# A nanobody against a Pseudomonas DUF4844 protein

The surface covered by this nanobody was mostly helical, with loops completing the site, and it mixed hydrophobic side chains with charged ones. It belonged to a DUF4844 domain-containing protein from Pseudomonas.

The target sequence: MADKNTMLNAFLTRIEHLEGDDECLEPIKPALTALSNDILSHTDTPDTAFLLSRFEHCMHEINAFEDSIETVERESILEFLYALGDAVGLPSDDDYLEAWRGDW

The starting nanobody: QVQLVESGGGVVQPGRSLRLSCAASGSSSILANMGWYRQAPGKQRELVASIAILLDSTNYADSVKGRFTISRDNSKNTMYLQMNSLKPEDTAVYYCYAYFMEDPENPPFTLKTYWGQGTQVTVSS

Predicted structure:
């Protein structure tokens, strides 16, 4: 529990330090915050399907801002998401986010 | 810096068992996830089993479900893979890995994956 809270706080801190244009990133940050909380503050024992559904939802929310995302923001956002997935056992080697990523 | 030391590989006949272990040593860190990959000659590496420590959950490749069991000693950073009912298809080099947050008390945090050197498992008919 203490380790999970420390990891959650670390990821919440990383959200505030994403690289890219602030006007692009600010409306996206709530989706990343919600995902981090959904995954790391739950008391239930989630299965893989639950985890993937939360990442899918997050990706769909980010898709709404696809027109403003450029290379720097894309790389910064994906690095964050895959790092969070790796921490909870979703291997980034599977490229699972590509199934849901829009035109960004 | 974290070091991972694997042991327990070997040559066995089909139907037999092996137990792999992976001991992590190093600096103060939060261990988030540990597991095993394997790679057979000429094939891509594949995830065999993992423990998402933060979520207290395990995951297994379909090909090993019901035969392999991953476990961890909570008092140590040591994990085990019990491999029962081994088949020739299980022949591979097995690599342990571990995903850490290093120095959680001292920003900036570093998230890193560490890999072992691999241990050969050979199941010969």
């Amino acid at each position: 529990m203490a380790d999970k809270n420390t990891m959650l706080n670390a990821f919440l801190t990383r959200i505030e330090h994403l690289e890219g244009d602030d006007e692009c990133l600010e409306p996206i940050k709530p989706a990343l915050t919600a995902l981090s909380n959904d995954i790391l503050s739950h008391t239930d024992t989630p299965d893989t399907a639950f985890l993937l559904s939360r990442f899918e939802h997050c990706m769909h929310e980010i898709n709404a801002f696809e027109d403003s995302i450029e290379t720097v923001e894309r790389e910064s956002i994906l690095e964050f998401l895959y790092a969070l997935g790796d921490a909870v056992g979703l291997p980034s080697d599977d490229d699972y986010l590509e199934a849901w990523r829009g035109d960004w | 810096q974290v070091q991972l030391v694997e042991s327990g590989g070997g040559v066995v006949q089909p139907g037999r068992s092996l137990r792999l272990s992976c001991a992590a040593s190093g600096s103060s860190s939060i261990l988030a996830n540990m597991g095993w990959y394997r790679q057979a000659p000429g094939k891509q590496r594949e995830l065999v089993a993992s423990i998402a420590i933060l979520l207290d959950s395990t995951n297994y490749a379909d090909s090993v479900k019901g035969r392999f069991t991953i476990s961890r000693d909570n008092s140590k950073n040591t994990m085990y893979l019990q491999m029962n009912s081994l088949k020739p298809e299980d022949t591979a080099v097995y690599y342990c890995y571990a995903y850490f947050m290093e120095d959680p008390e001292n920003p900036p945090f570093t998230l890193k994956t560490y890999w072992g050197q691999g241990t050969q498992v050979t199941v010969s008919s």

Numbering runs sequentially along each chain, without an antibody scheme. Every structure here was generated by a model, and every effect on binding was predicted by scoring those structures, with nothing measured.

At the start, CDR1 lay against target D3, T6, M7, D86 and A87. CDR2 reached target P46, L51 and V88, while CDR3 covered target A10, F11 and R14 and the helix around A83. Each trial mutated the best design so far, which I will call the parent sequence.

## Around the three CDRs

The first trial, I53V in CDR2, was predicted to be tolerated, with no real change. Neither isoleucine nor valine kept a steady contact with the target. In a tie like this, the parent sequence was retained.

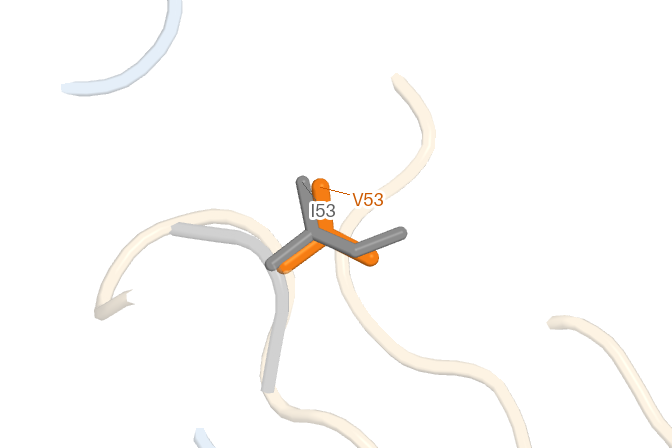
The I53V site, with the old side chain gray and the new one orange; target residues, blue in other close-ups, are too distant to be drawn. These views use one predicted model apiece and draw its polar contacts as dashes; the text follows the consensus of the predictions, so the two can differ.

P108D, in CDR3, came out level by the score and was not kept. Proline had no lasting partner, and aspartate only grazed target R14. Binder A32 and L54 gained contacts with target M7 and K4, respectively, to no evident benefit.

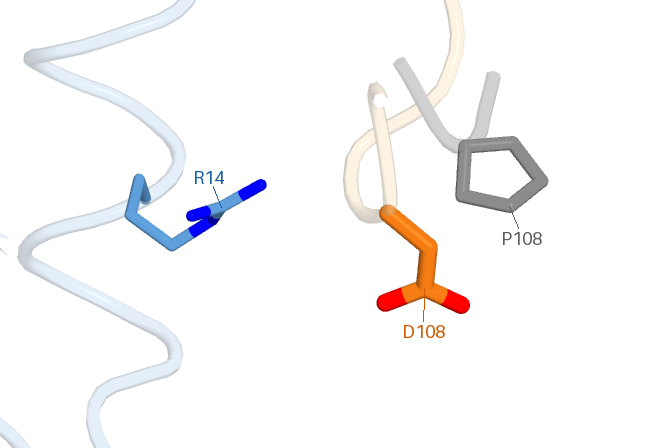
P108D, shown with target R14.

The combination of I30N, Y99F and L111G was far less likely to bind, by the model. In the parent sequence, I30 had rested on target D3, T6 and M7, Y99 had hydrogen-bonded to the backbone of target A83, and L111 had met target F11 and R14. The mutant could not be placed reliably, so its contacts were unknown. Losing hydrophobic side chains from two loops was a plausible cause, but no single mutation could be blamed.

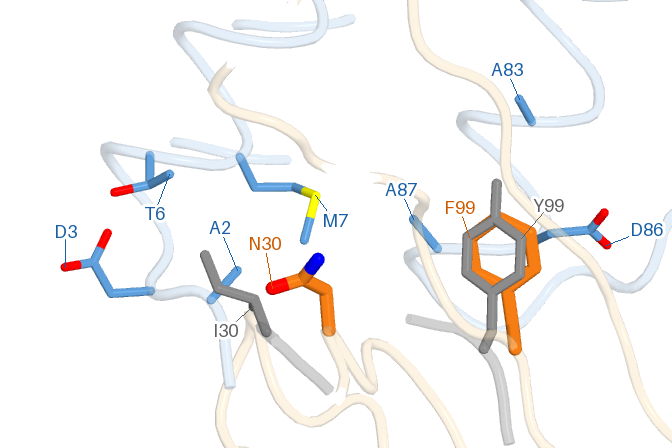
Y99F and I30N, with target residues including D3, T6, M7, A83, D86 and A87.

T58I left the predicted stability of the complex about the same. This CDR2 position had no consistent target contact before or after, so the added hydrophobic surface apparently had nothing to cover.

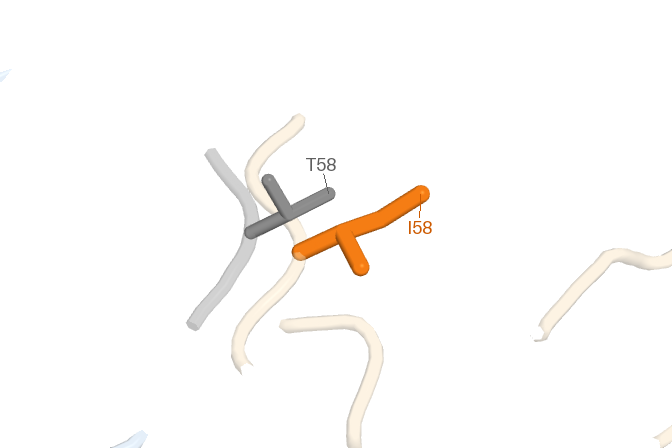
T58I, with no target residue near enough to be drawn.

I30S, in CDR1, was predicted to destabilize the complex. Where isoleucine had nestled against target D3, T6 and M7, serine merely brushed target M1, A2 and M7. A small polar side chain probably could not cover the methionine and the nonpolar parts of its neighbours.

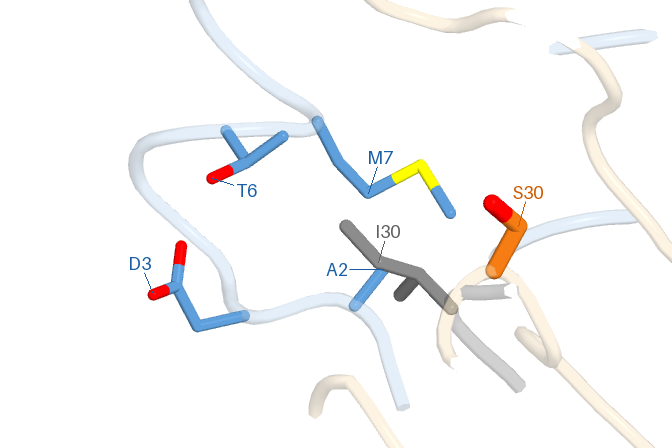
I30S beside target A2, D3, T6 and M7.

## CDR3 near target F11 and R14

With L111V, the nanobody was expected to be a weaker binder. Leucine had reached target F11 and R14, whereas the shorter valine settled against target A83. Binder P108 picked up target H17, but binder I30 lost target D3, and the salt bridge from framework R45 to target D93 disappeared. Hydrophobicity alone seemed insufficient without leucine's reach or shape.

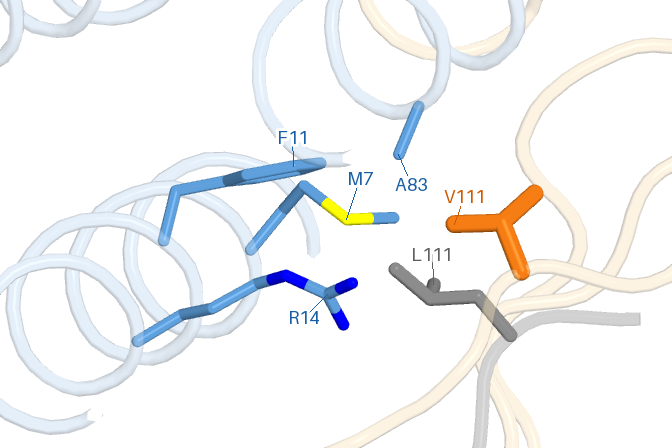
L111V among target M7, F11, R14 and A83.

L111E was inferior by the score. Glutamate traded leucine's packing for a salt bridge with target R14, but it also came close to the negative charge of target E79. Repulsion and lost nonpolar contact may have outweighed both the new ion pair and a contact gained between framework L47 and target P91.

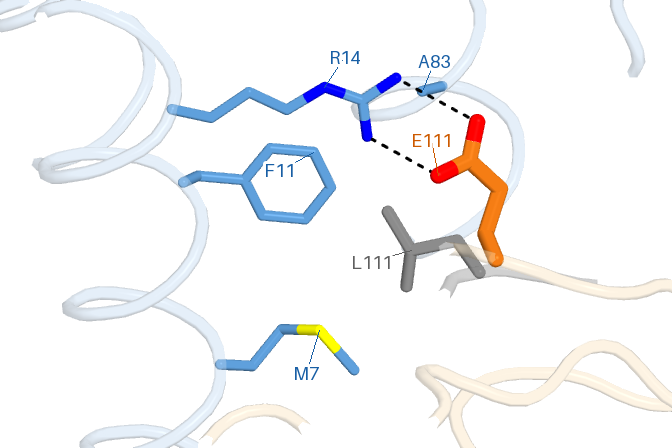
L111E among target M7, F11, R14 and A83.

## The hydrophobic tip of CDR2

The L55V mutant was about as likely to bind as the parent sequence, by the model. Valine held on to target P46 and V88 while giving up target L51, which suggested that this last contact was dispensable.

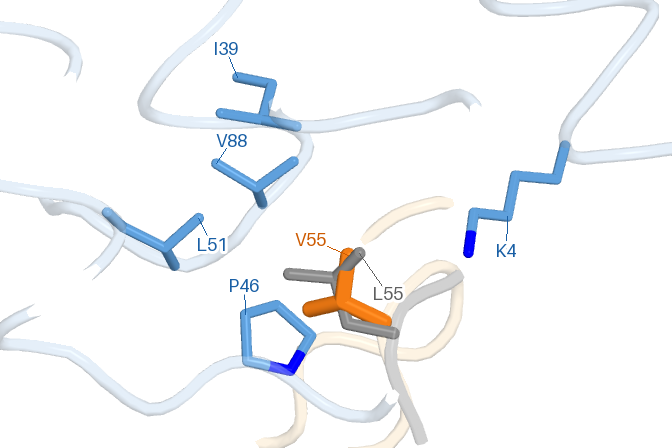
L55V with target K4, I39, P46, L51 and V88.

Next door, L54I was predicted to be tolerated, without a gain. Isoleucine preserved the contacts with target D3 and M7 and added target K4, so either isomer seemed to suit this surface. The starting design was still the parent sequence.

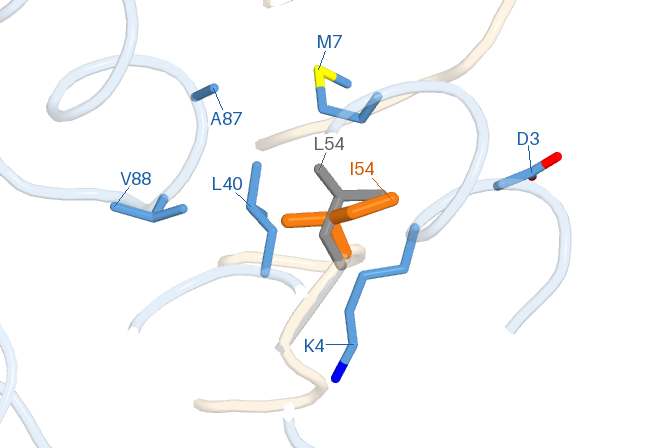
L54I with target residues including D3, K4 and M7.

## Target D86 and the loop beyond it

Y99L, in CDR3, was predicted to stabilize the complex greatly, and it entered the parent sequence. Tyrosine had leaned on target D86 and A87 and hydrogen-bonded to the backbone of target A83. Leucine kept only the D86 contact. Elsewhere, binder L54 gained target K4, and binder L111 lost target F11.

Those contacts did not explain so large a gain. Perhaps the rigid ring had fitted awkwardly against the helix, and a smaller aliphatic side chain let the surfaces settle together.

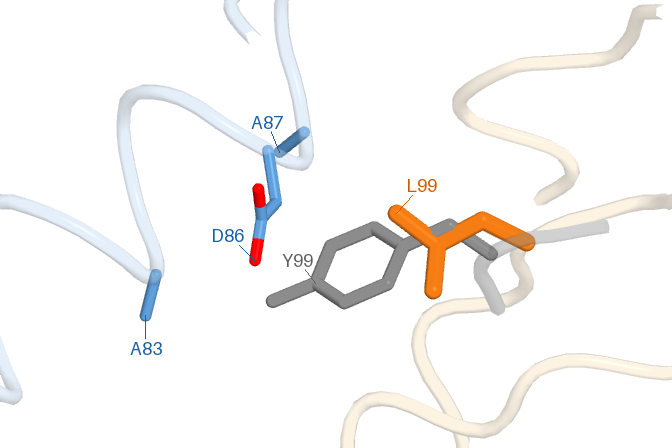
Y99L against target A83, D86 and A87.

Together, N33S, S50T and N59R were predicted to be damaging. Serine 33 retained the hydrogen bond to the backbone of target D86, and position 50 still only skimmed target G89. Arginine 59 exchanged faint contacts for packing against target P91 and a salt bridge with target D94, while binder L55 lost target L51. The cause could not be isolated, but once again a new salt bridge had not guaranteed improvement.

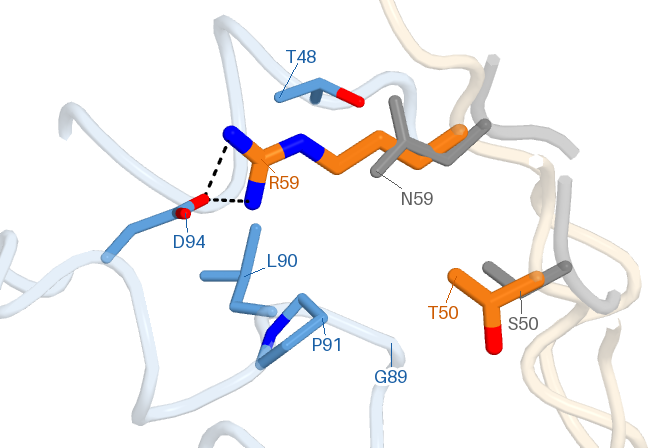
N59R and S50T near target T48, G89, L90, P91 and D94.

S50Y gave what was expected to be a much weaker binder. Serine had hardly reached target G89, whereas tyrosine pressed against it and hydrogen-bonded to its backbone. Meanwhile binder A52 lost its contact with target V88. My inference was that the bulky ring propped CDR2 away from a surface it had fitted closely.

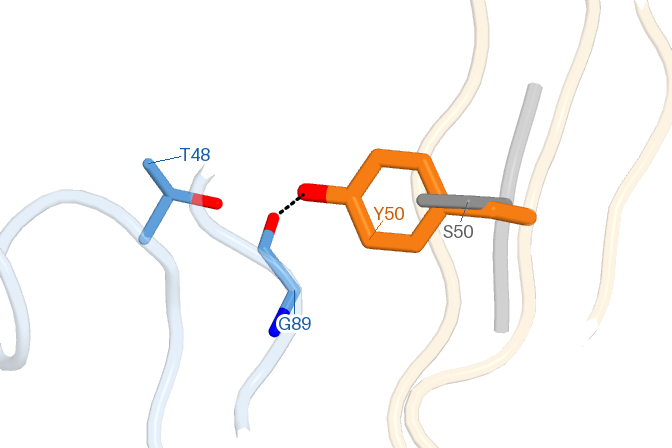
S50Y beside target T48 and G89.

## CDR3 and CDR2 across the site

P108D, now in the background of Y99L, was superior by the score and was carried forward. As before, aspartate made only glancing contact with target R14, where proline had made no steady one. This time, however, binder S57 came against target P46, and binder N59 gained packing and a hydrogen bond with target T48.

Charge attraction may have helped, as may the altered seating of CDR2. Since the same mutation had been neutral earlier, its value appeared to depend on the rest of the sequence.

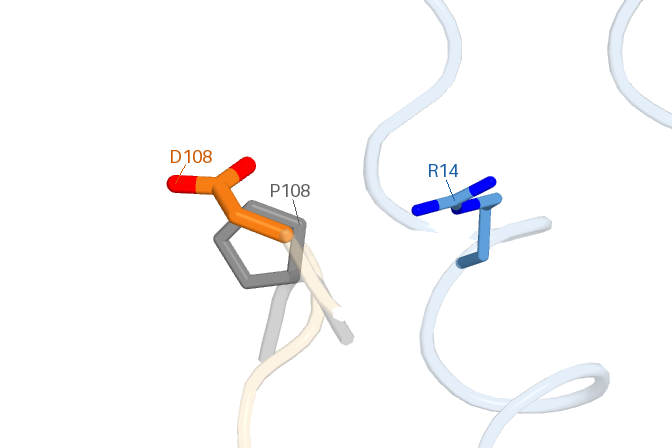
P108D and target R14.

L99H made the nanobody less likely to bind, by the model. Histidine stayed against target D86 and added a hydrogen bond to its backbone, and binder L111 gained target D86 and A87. The added contacts did not account for the loss, although, as with tyrosine, a ring may have suited the space poorly.

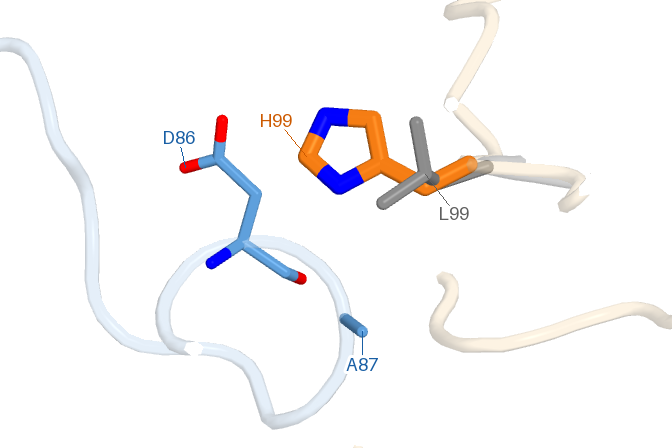
L99H against target D86 and A87.

The trial combining I53V, L55I and F109W was predicted to be advantageous, and all three mutations joined the parent sequence. Position 53 still had no steady partner. Isoleucine 55 reached target L51 in addition to P46 and V88. Tryptophan 109 retained what phenylalanine had by then established, lying against target A10, F11 and R14 with a hydrogen bond from its own backbone to R14. It also hydrogen-bonded to the backbone of target A10, as an indole NH can and a phenyl ring cannot.

Elsewhere, binder I30 and A32 gained target M7, and binder S57 hydrogen-bonded to the backbone of target P46, while binder N59 and P107 lost some packing. The credit belonged to the set, since none of the three was tried alone in this background.

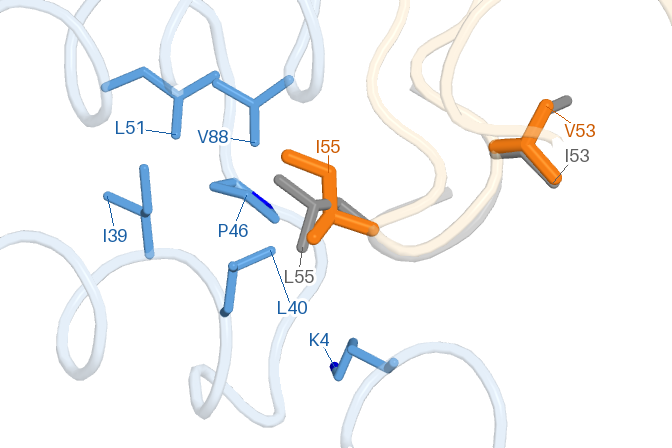
L55I and I53V, with target residues including P46, L51 and V88.

L99F was predicted to destabilize the complex. Both side chains rested on target D86, so the contacts offered no explanation. Still, tyrosine, histidine and phenylalanine had each fallen below leucine by the score, which pointed to aromatic shape as the difficulty, more than polarity.

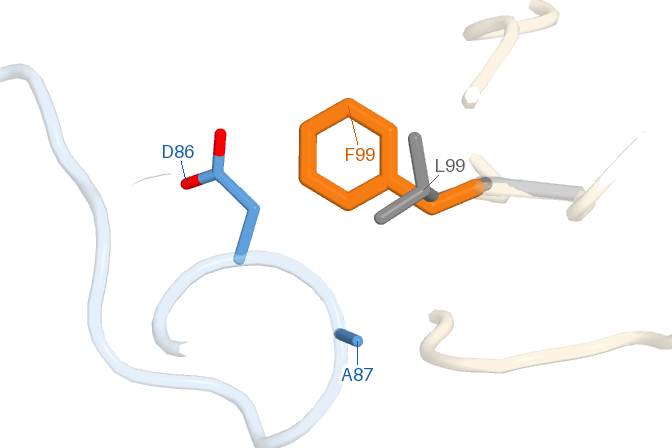
L99F against target D86 and A87.

## The target's first helix and the T45 loop

I30L was neutral by the score and was not adopted. Leucine covered target D3, T6 and M7 just as isoleucine had, and binder P107 regained a contact with target T13. Set beside the serine result, this suggested that hydrophobic bulk mattered more here than branching.

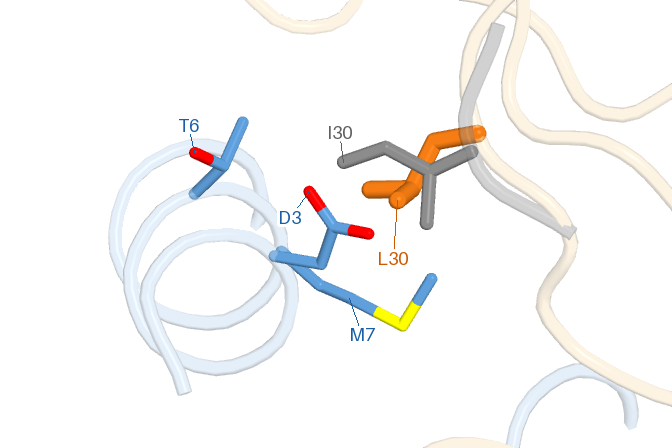
I30L beside target D3, T6 and M7.

With D56N, the nanobody was expected to be neither a stronger nor a weaker binder, and the parent sequence stood. Both residues scarcely met target T45, so the charge at this edge of CDR2 seemed unimportant.

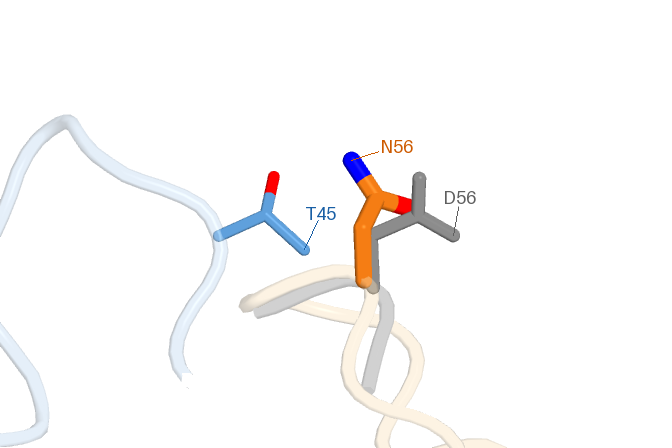
D56N near target T45.

## The interface as a whole

The best design carried I53V, L55I, Y99L, P108D and F109W. It was far superior to the start by the score, and its interface was modelled with confidence.

Its sequence: QVQLVESGGGVVQPGRSLRLSCAASGSSSILANMGWYRQAPGKQRELVASIAVLIDSTNYADSVKGRFTISRDNSKNTMYLQMNSLKPEDTAVYYCYALFMEDPENPDWTLKTYWGQGTQVTVSS

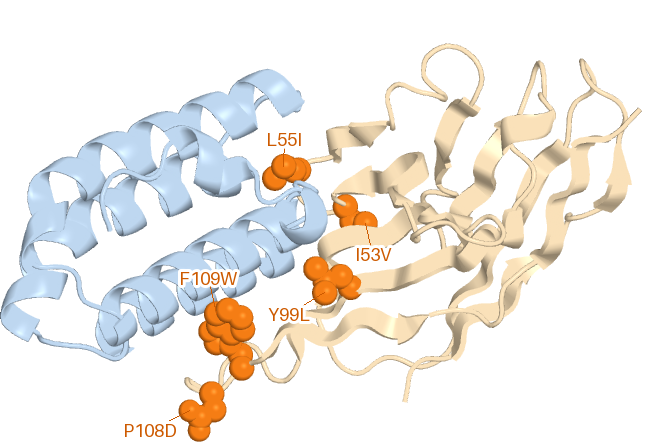
The whole final complex, with the target pale blue, the binder pale orange and the side chains that differ from the start as orange spheres.

So what did this target want? Along its first helix, the predictions favored hydrophobic cover: isoleucine or leucine at binder positions 30 and 54 around target M7, with binder M101 and an aromatic residue at 109 over target A10 and F11. Against target P46 and V88, they accepted leucine, valine or isoleucine at binder 55. They preferred leucine at binder 111 and, most clearly, at binder 99 against target D86. With that leucine at 99, they also favored aspartate at binder 108, near target R14. Binder N33, S57, N59 and W109 supplemented the packing with hydrogen bonds to the target's backbone.

The predictions argued against aromatic rings at binder 99, a bulky tyrosine at 50, a small polar residue at 30, and a shorter or acidic one at 111. Overall, they favored well-fitted nonpolar side chains over hydrogen bonds or salt bridges gained at the apparent expense of that fit.